# Designing a minibinder against a DUF6950 domain-containing protein

An arginine projects from a helix of the target, a DUF6950 domain-containing protein from Enterobacterales. Nearby lysines add positive charge, while a proline, a threonine and an alanine offer a surface for packing.

Target sequence: MKNGFITEYLSTLAGKPLVYGENDCHVMVLTVIDMITGSDYRDEIYQKYNTPTAGRKYAKEHCSFPTLLGLCKEKGELVNEPLDGDIIIASGHSTVYWRGKVVVLSEDKTKYIVSYFNPDQKQKIYRFTGSNKQWLLQH

Starting binder, 83 residues: SYARELFASISEEQRDLFFFLYDYFVKGKADPDDDMFESDAREFLREIIAQMGGSAAARRLARLLEEGTVRDFLREVVEDLAQ

Here is the predicted structure of the unmutated complex.
């Protein structure tokens, strides 16, 4: 997964239902971080849980970083304006910025949609940098 | 006790998850960088209460959950279990 292209990965989510442990916002964001840095964070949590509460417990007990925000604070850089590949975090929701858009759940929460990024003072934006070969080729 | 009836009806994994929530919400062991939604915990608690069926204990627990916070629910259940 970490050797793929971010745009191709994000495109696969559009129109798909949320499945905890497979394509939820934590799996999505960790997949993108791995694609940038060459890390293996996604594999720590992929298919290890099927509810959000069980996932929180699993991450705290078994993962290198118990929370996504903790990972972002330690390994990422807080920035003021988003660029492609940046992680957007707001009140326990997370997504990826790509070309002015983000991947979010539809209003009825039945599927993922692509929506325009809207700035919000409560958002935190984290940028990862890395030398993963695929990231350097597509950046 | 209604707490003992709840714990008799759930799996070991569900019991472990219950006490993880107790540590998080009641014991204040939340990582300051951990953002756990109360609504997700409430949904889990509803699920395990539903596993009890329609018993008097299940109805009491459902009222306790819906009329209060997740924190108060967890605290009262553990206090009842300790009797």
């Amino acid at each position: 997964m970490k050797n793929g292209f971010i745009t191709e990965y994000l495109s696969t989510l559009a129109g798909k239902p949320l499945v905890y442990g497979e394509n939820d916002c934590h799996v999505m964001v960790l997949t993108v971080i791995d694609m940038i840095t060459g890390s293996d964070y996604r594999d720590e949590i992929y298919q290890k849980y099927n509810t959000p509460t069980a996932g929180r417990k699993y991450a705290k007990e078994h993962c290198s970083f118990p929370t996504l925000l903790g990972l972002c604070k330690e390994k990422g850089e807080l920035v003021n304006e988003p660029l492609d590949g940046d992680i957007i975090i707001a009140s326990g929701h997370s997504t990826v910025y790509w070309r002015g858009k983000v991947v979010v759940l539809s209003e009825d929460k039945t599927k993922y949609i692509v929506s325009y990024f809207n700035p919000d003072q409560k958002q935190k934006i984290y940028r990862f940098t890395g030398s993963n070969k695929q990231w350097l080729l597509q950046h | 006790s209604y707490a003992r009836e709840l714990f008799a009806s759930i799996s070991e994994e569900q019991r472990d998850l219950f006490f993880f929530l107790y540590d998080y919400f009641v014991k204040g062991k939340a990582d300051p960088d951990d953002d756990m939604f109360e609504s997700d915990a409430r949904e889990f608690l509803r699920e395990i209460i539903a596993q009890m069926g329609g018993s008097a204990a299940a109805r009491r627990l459902a009222r306790l959950l819906e009329e209060g916070t997740v924190r108060d629910f967890l605290r009262e259940v553990v206090e009842d279990l300790a009797q």

Nothing was measured in a laboratory: each structure was predicted, and each effect was judged from the computed interface.

Initially, L17, F20 and L21 in binder helix 2 lay against the helix bearing that arginine, target R56. A binder loop carrying D33 and D34 led into helix 3, which supplied the remaining contacts. Every round modified the best binder so far, called the parent sequence.

## Round 1: L to F at position 17, L to I at 21, D to E at 35

Together, these replacements were predicted to be strongly deleterious. Both leucines had packed against target T53, and binder D35 had hydrogen-bonded to target R56 and G92. The variant could not be placed reliably, so the contacts did not explain why such conservative changes cost so much.

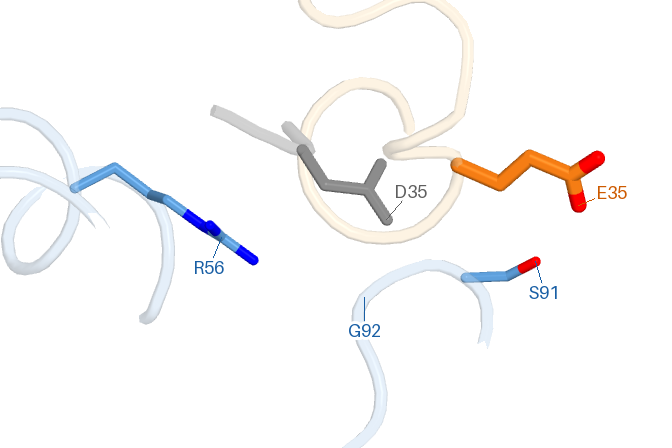
D to E at position 35, overlaid on the parent pose near target R56, S91 and G92, with the old side chain gray, the new orange and target residues blue. These views use one predicted model apiece and draw its polar contacts as dashes; the text counts only contacts that most of the models share.

## Round 2: L to D at position 17, D to E at 35, R to H at 60

Predicted affinity was far lower with this trio, and no dependable pose emerged. Binder L17 had rested on target T53, A54 and K57, whereas binder R60, in helix 4, had no steady partner. Burying a carboxylate in place of leucine may have contributed.

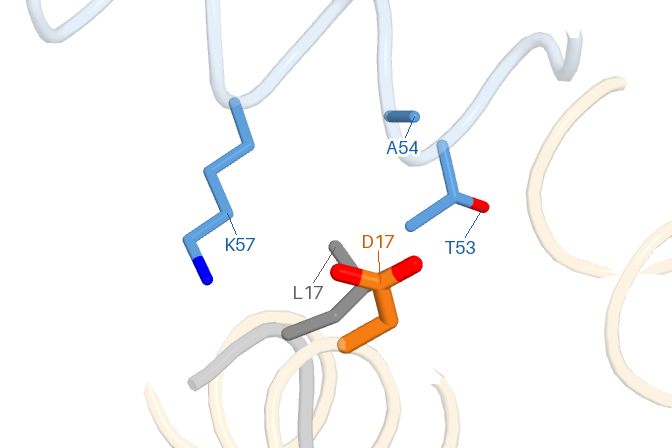
L to D at position 17, beside target T53, A54 and K57.

## Round 3: K to Q at position 29, F to K at 37, D to W at 40

This combination was predicted to be strongly deleterious. Binder K29 had only grazed target K60, but in helix 3, F37 had packed against target S91, G92 and H93, and D40 against P52. The helix replacements seemed the likelier causes, although the variant's placement was uncertain.

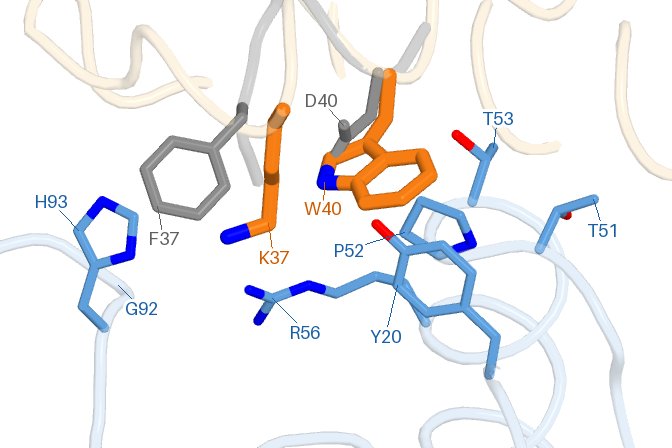
D to W at position 40 and F to K at 37, overlaid on the parent pose near target P52, T53, G92 and H93.

## Round 4: D to Q at position 33

This single loop replacement lowered predicted affinity. Binder D33 had made a backbone hydrogen bond with target T67 and a salt bridge with K73. Uncharged glutamine cannot form that bridge, a plausible explanation in the absence of a reliable pose.

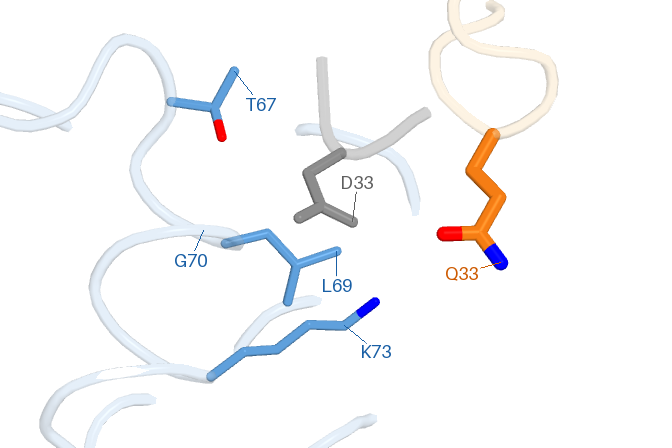
D to Q at position 33, overlaid on the parent pose near target T67, G70 and K73.

## Round 5: D to L at position 40

Leucine here was predicted to be strongly deleterious by itself, leaving the pose unresolved. Binder D40 had touched target P52 and shared a backbone hydrogen bond with T53. The beginning of a helix often favors a small acidic neighbor, which may explain why a hydrophobic residue fared poorly.

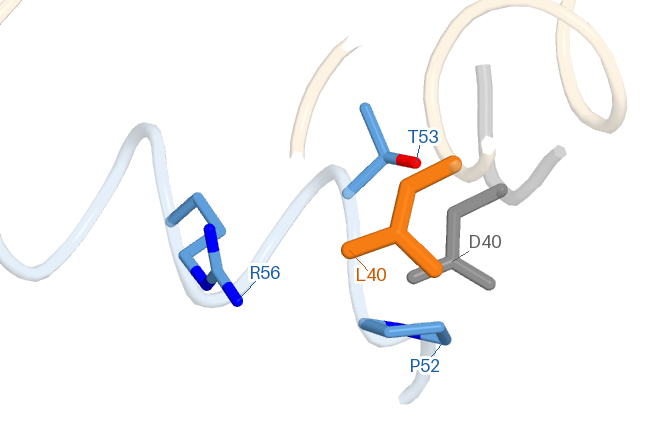
D to L at position 40, beside target P52, T53 and R56.

## Round 6: L to Q at position 17, D to W at 34, M to H at 36

These replacements gave far lower predicted affinity. They removed the charge with which binder D34 paired with target R56, and made two residues that had packed against target T53 more polar. With no trustworthy pose, the effects could not be separated.

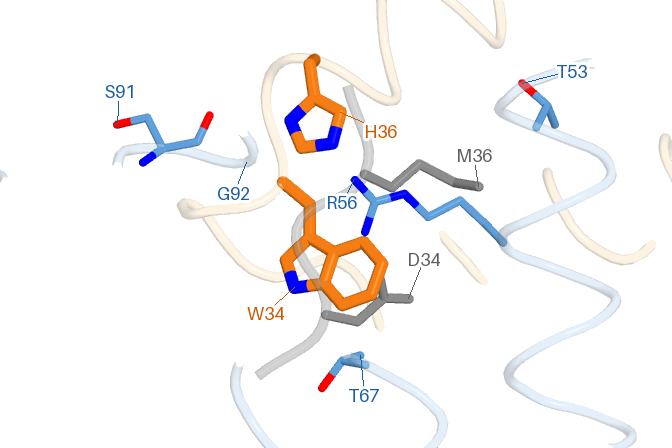
D to W at position 34 and M to H at 36, overlaid on the parent pose near target T53, R56 and T67.

## Round 7: D to E at position 33, M to G at 36, E to F at 43

The set was predicted to be beneficial and entered the parent sequence. Binder E33 kept the salt bridge to target K73. G36 exchanged methionine's packing for a backbone hydrogen bond to target R56, and F43 packed against target P52, where glutamate had made no steady contact.

Elsewhere, binder D31 gained a bridge to target K73, D34 moved its packing from target T67 to L69, and F37 from target G92 to R56. Removing methionine's bulk may have let the region resettle, but no replacement was tested alone.

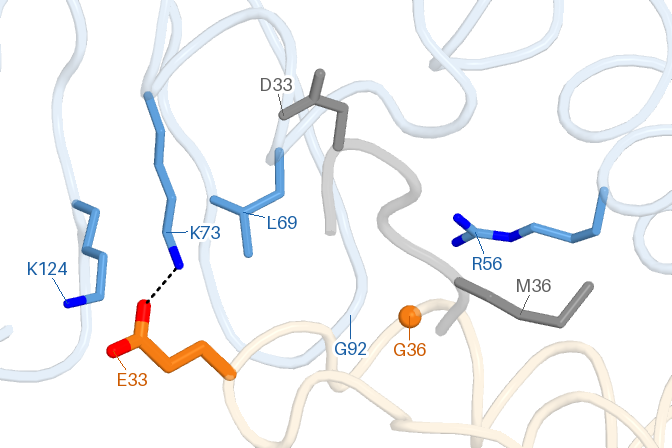
D to E at position 33 and M to G at 36 near target R56 and K73, with the old binder overlaid on the new pose.

## Round 8: E to R at position 13, D to E at 35, F to A at 44

Predicted affinity fell sharply with these changes. Binder position 13 still had no steady partner, E35 gained hydrogen bonds to target R56, S91 and G92, and A44 touched target T53 as the larger phenylalanine had. However, binder F20 lost target R56, D31 lost K73, and D34 lost L69. The new bonds apparently did not offset the losses.

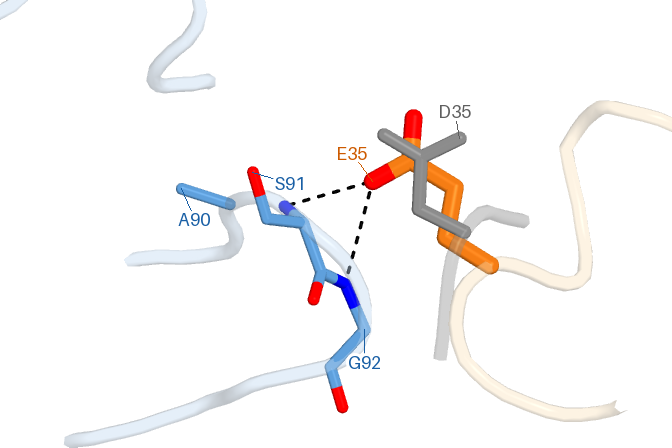
D to E at position 35, beside target A90, S91 and G92.

## Round 9: D to Y at position 31, D to Y at 35, F to W at 43

These aromatic replacements were predicted to be strongly deleterious. The pose shifted, with binder Y31 meeting target K60 and Y35 reaching target L69, I89 and K124. Both salt bridges to target K73 vanished, and binder W43 lacked phenylalanine's contact with target P52. Added bulk seemed a poor substitute for paired charges.

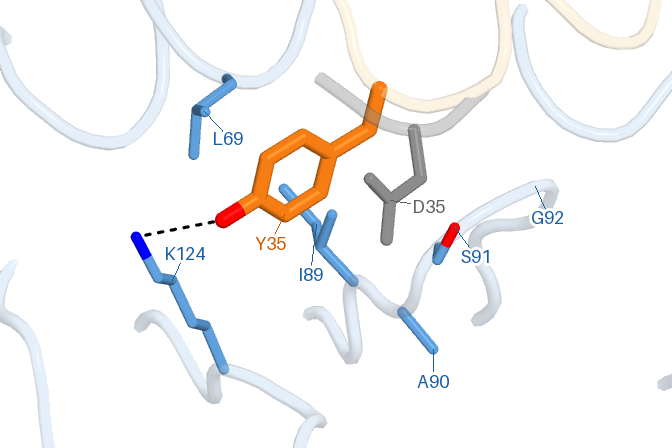
D to Y at position 35, beside target L69, I89 and K124.

## Round 10: Y to E at position 24, K to G at 27, D to E at 35

Predicted affinity was higher, and all three replacements were carried forward. In helix 2, binder Y24 had only brushed target K60, whereas E24 packed against it and formed a salt bridge. Position 27 made no steady contact, position 35 remained marginal, and binder F37 lost a contact with target T67. The new bridge and a more negative binder plausibly suited this basic site.

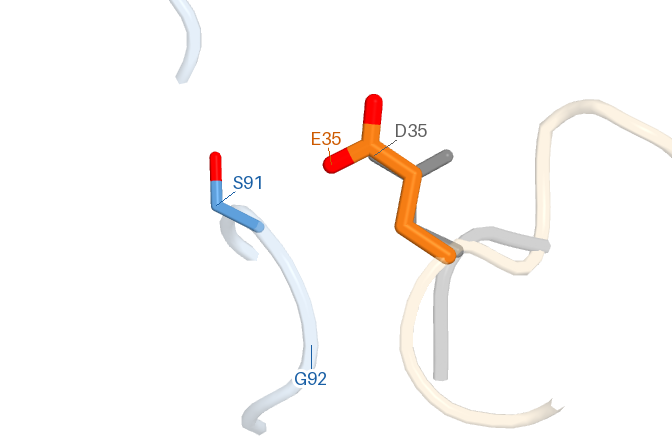
D to E at position 35, beside target S91 and G92.

## Round 11: F to Q at position 44

Glutamine at this helix 3 position was predicted to be deleterious. It kept phenylalanine's contact with target T53 and added packing and a hydrogen bond with T51. A polar group must shed water to make such a bond, so the gain may not have repaid the lost aromatic surface.

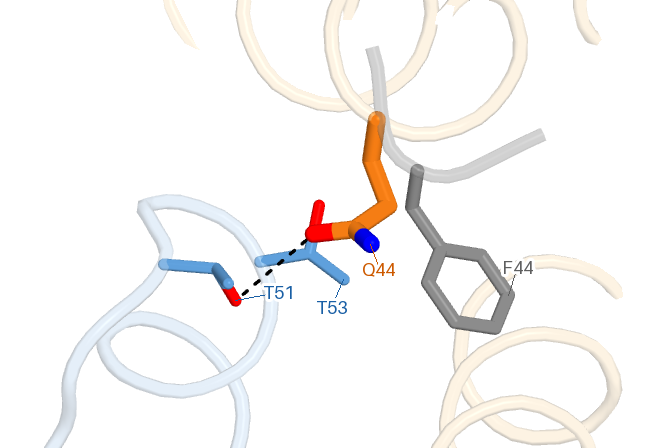
F to Q at position 44, beside target T51 and T53.

## Round 12: S to V at position 39

Valine was predicted to be beneficial and joined the parent sequence. Binder S39, in helix 3, had no steady partner, and V39 only skimmed target G92. So faint a contact did not explain the gain.

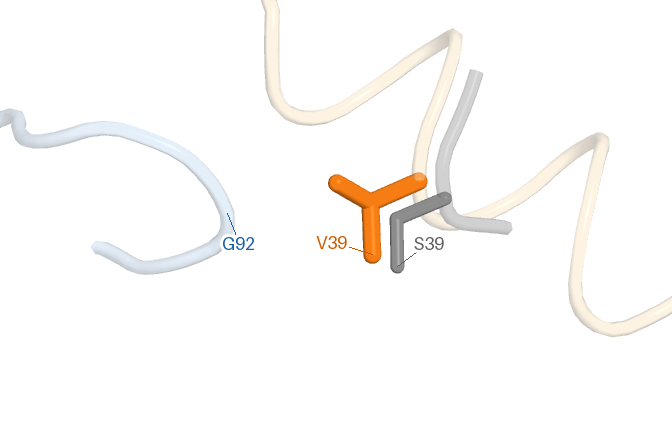
S to V at position 39, beside target G92.

## Round 13: F to D at position 20, E to Y at 33, D to E at 40

This variant had far lower predicted affinity and no reliable placement. It gave up the binder ring that lay against target R56, K57 and K60, removed an acid paired with target K73, and lengthened binder D40, which by then also bridged to target R56. Any of these could have mattered.

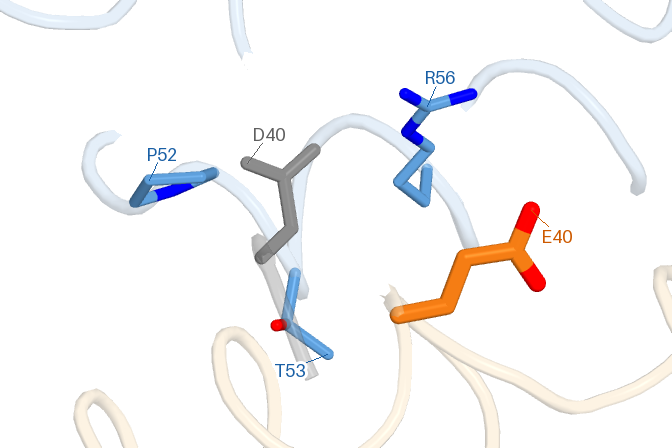
D to E at position 40, overlaid on the parent pose near target P52, T53 and R56.

## Round 14: F to L at position 37

The replacement was predicted to be neutral and was not kept. Leucine packed against target R56 as phenylalanine had, suggesting that nonpolar contact sufficed here without an aromatic ring.

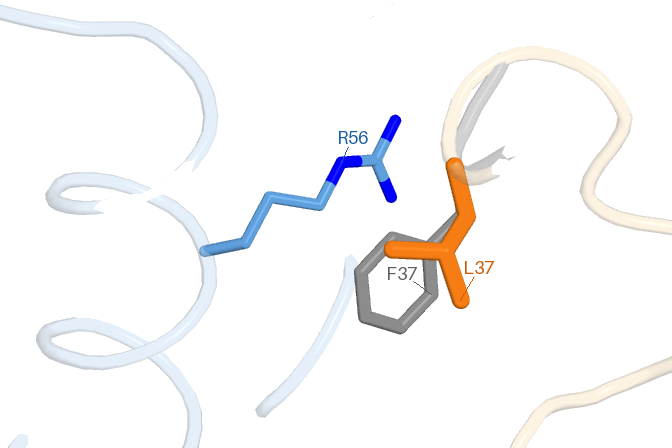
F to L at position 37, beside target R56.

## Round 15: D to Y at position 34, F to Y at 37, F to S at 44

Jointly, these changes were predicted to be strongly deleterious. Binder D34 had bridged to target R56, F37 had packed against that arginine, and F44 against target T53. Losing both charge and nonpolar surface was a possible cause, though the new pose was too uncertain to interpret.

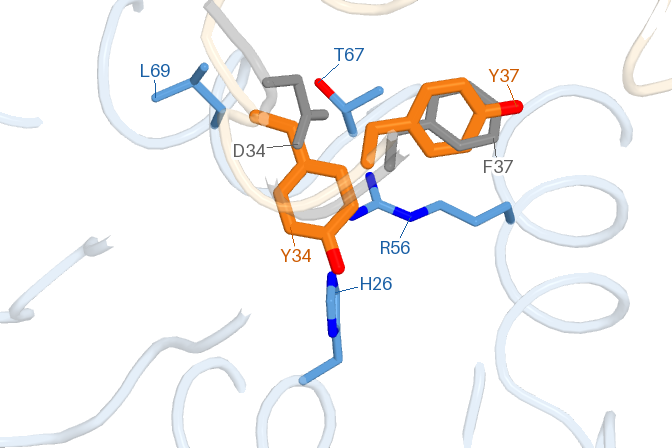
D to Y at position 34 and F to Y at 37, overlaid on the parent pose near target R56 and L69.

## Round 16: L to K at position 17, F to L at 20, F to V at 37

Predicted affinity dropped steeply for this combination, which found no convincing pose. Lysine introduced positive charge where binder L17 had touched target K57, and both rings against target R56 became smaller side chains. Repulsion and reduced packing may have acted together.

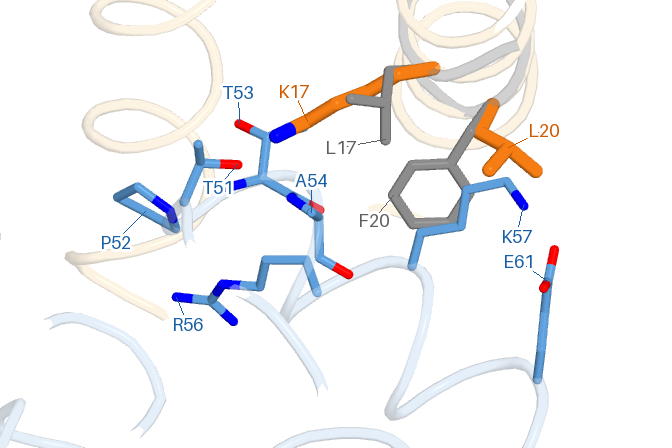
F to L at position 20 and L to K at 17, overlaid on the parent pose near target T53, R56 and K57.

## Round 17: F to L at position 20, D to A at 34, E to R at 35

The three were predicted to be strongly deleterious, with no dependable pose. Binder F20's ring and D34's charge had both engaged target R56, while E35 had lightly touched target S91 and G92. Removing two acids and adding arginine probably worsened the charge match, although the lost ring could also have contributed.

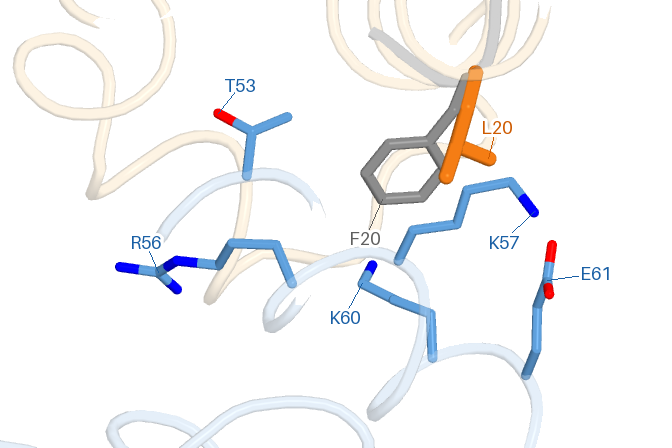
F to L at position 20, overlaid on the parent pose near target R56, K57 and K60.

## Round 18: E to Y at position 24, E to D at 35, F to E at 43

Restoring these starting residues was predicted to be neutral, and the parent sequence stood. Binder Y24 touched target K60 without a salt bridge, D35 stayed marginal, and E43 lost target P52. Meanwhile, binder G36 gained a backbone hydrogen bond to target R56, and F37 packed against target T67, perhaps compensating. Neither E24 nor F43 appeared essential in this background.

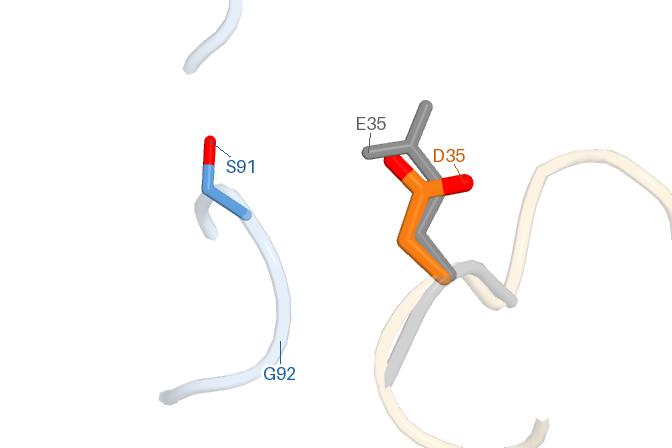
E to D at position 35, beside target S91 and G92.

## Round 19: E to R at position 24, D to T at 31, F to N at 43

Predicted affinity was far lower with this set, and the pose was unresolved. Binder E24 and D31 had bridged to target K60 and K73, and F43 had rested on target P52. Because round 18 tolerated losing E24 and F43, the added positive charge or the loss of D31 seemed the likelier cause.

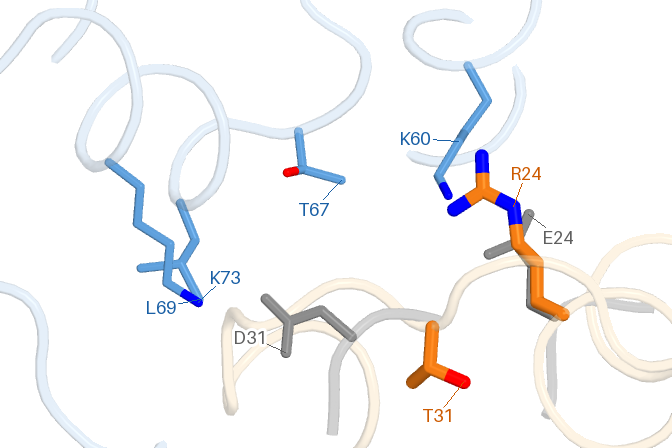
E to R at position 24 and D to T at 31, overlaid on the parent pose near target K60 and K73.

## The resulting design

The best design arose in round 12: SYARELFASISEEQRDLFFFLYDEFVGGKADPEDEGFEVDARFFLREIIAQMGGSAAARRLARLLEEGTVRDFLREVVEDLAQ

It carried E33, G36 and F43 from round 7, E24, G27 and E35 from round 10, and V39. Its interface was confidently modelled, and its predicted affinity was far higher than the starting binder's.

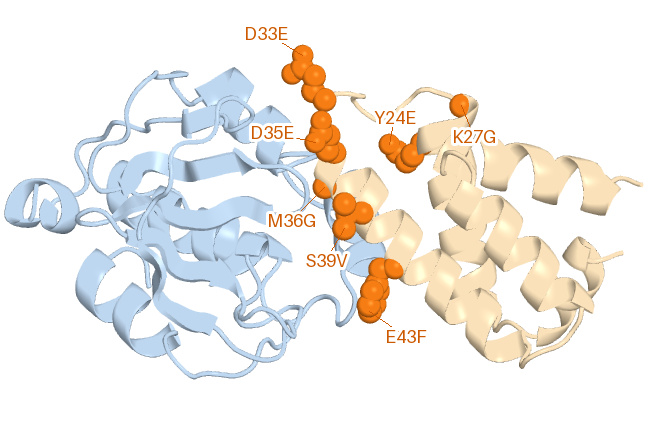
The final complex, with the target pale blue, the binder pale orange and side chains differing from the start as orange spheres.

## What the predictions favored

The predictions favored nonpolar packing along the target helix from P52 to K60, supplied by binder L17, F20, L21, F37, F43 and F44. Leucine served about as well at position 37, phenylalanine outperformed glutamine at 44, and position 43 appeared less demanding. Valine was preferred to serine at 39, for reasons the contacts left unclear.

Around that patch, they favored acids facing the target's basic residues: binder D34 and D40 at target R56, D31 and E33 at target K73, and, less critically, E24 at target K60. Single replacements supported the acids at positions 33 and 40; evidence for the others came from combinations.

The changes to avoid, by these predictions, were leucine at position 40 and glutamine at 33 or 44. Grouped replacements also argued against polar residues at 17, losing the ring at 20, large aromatics in the acidic loop, and added positive charge facing the site.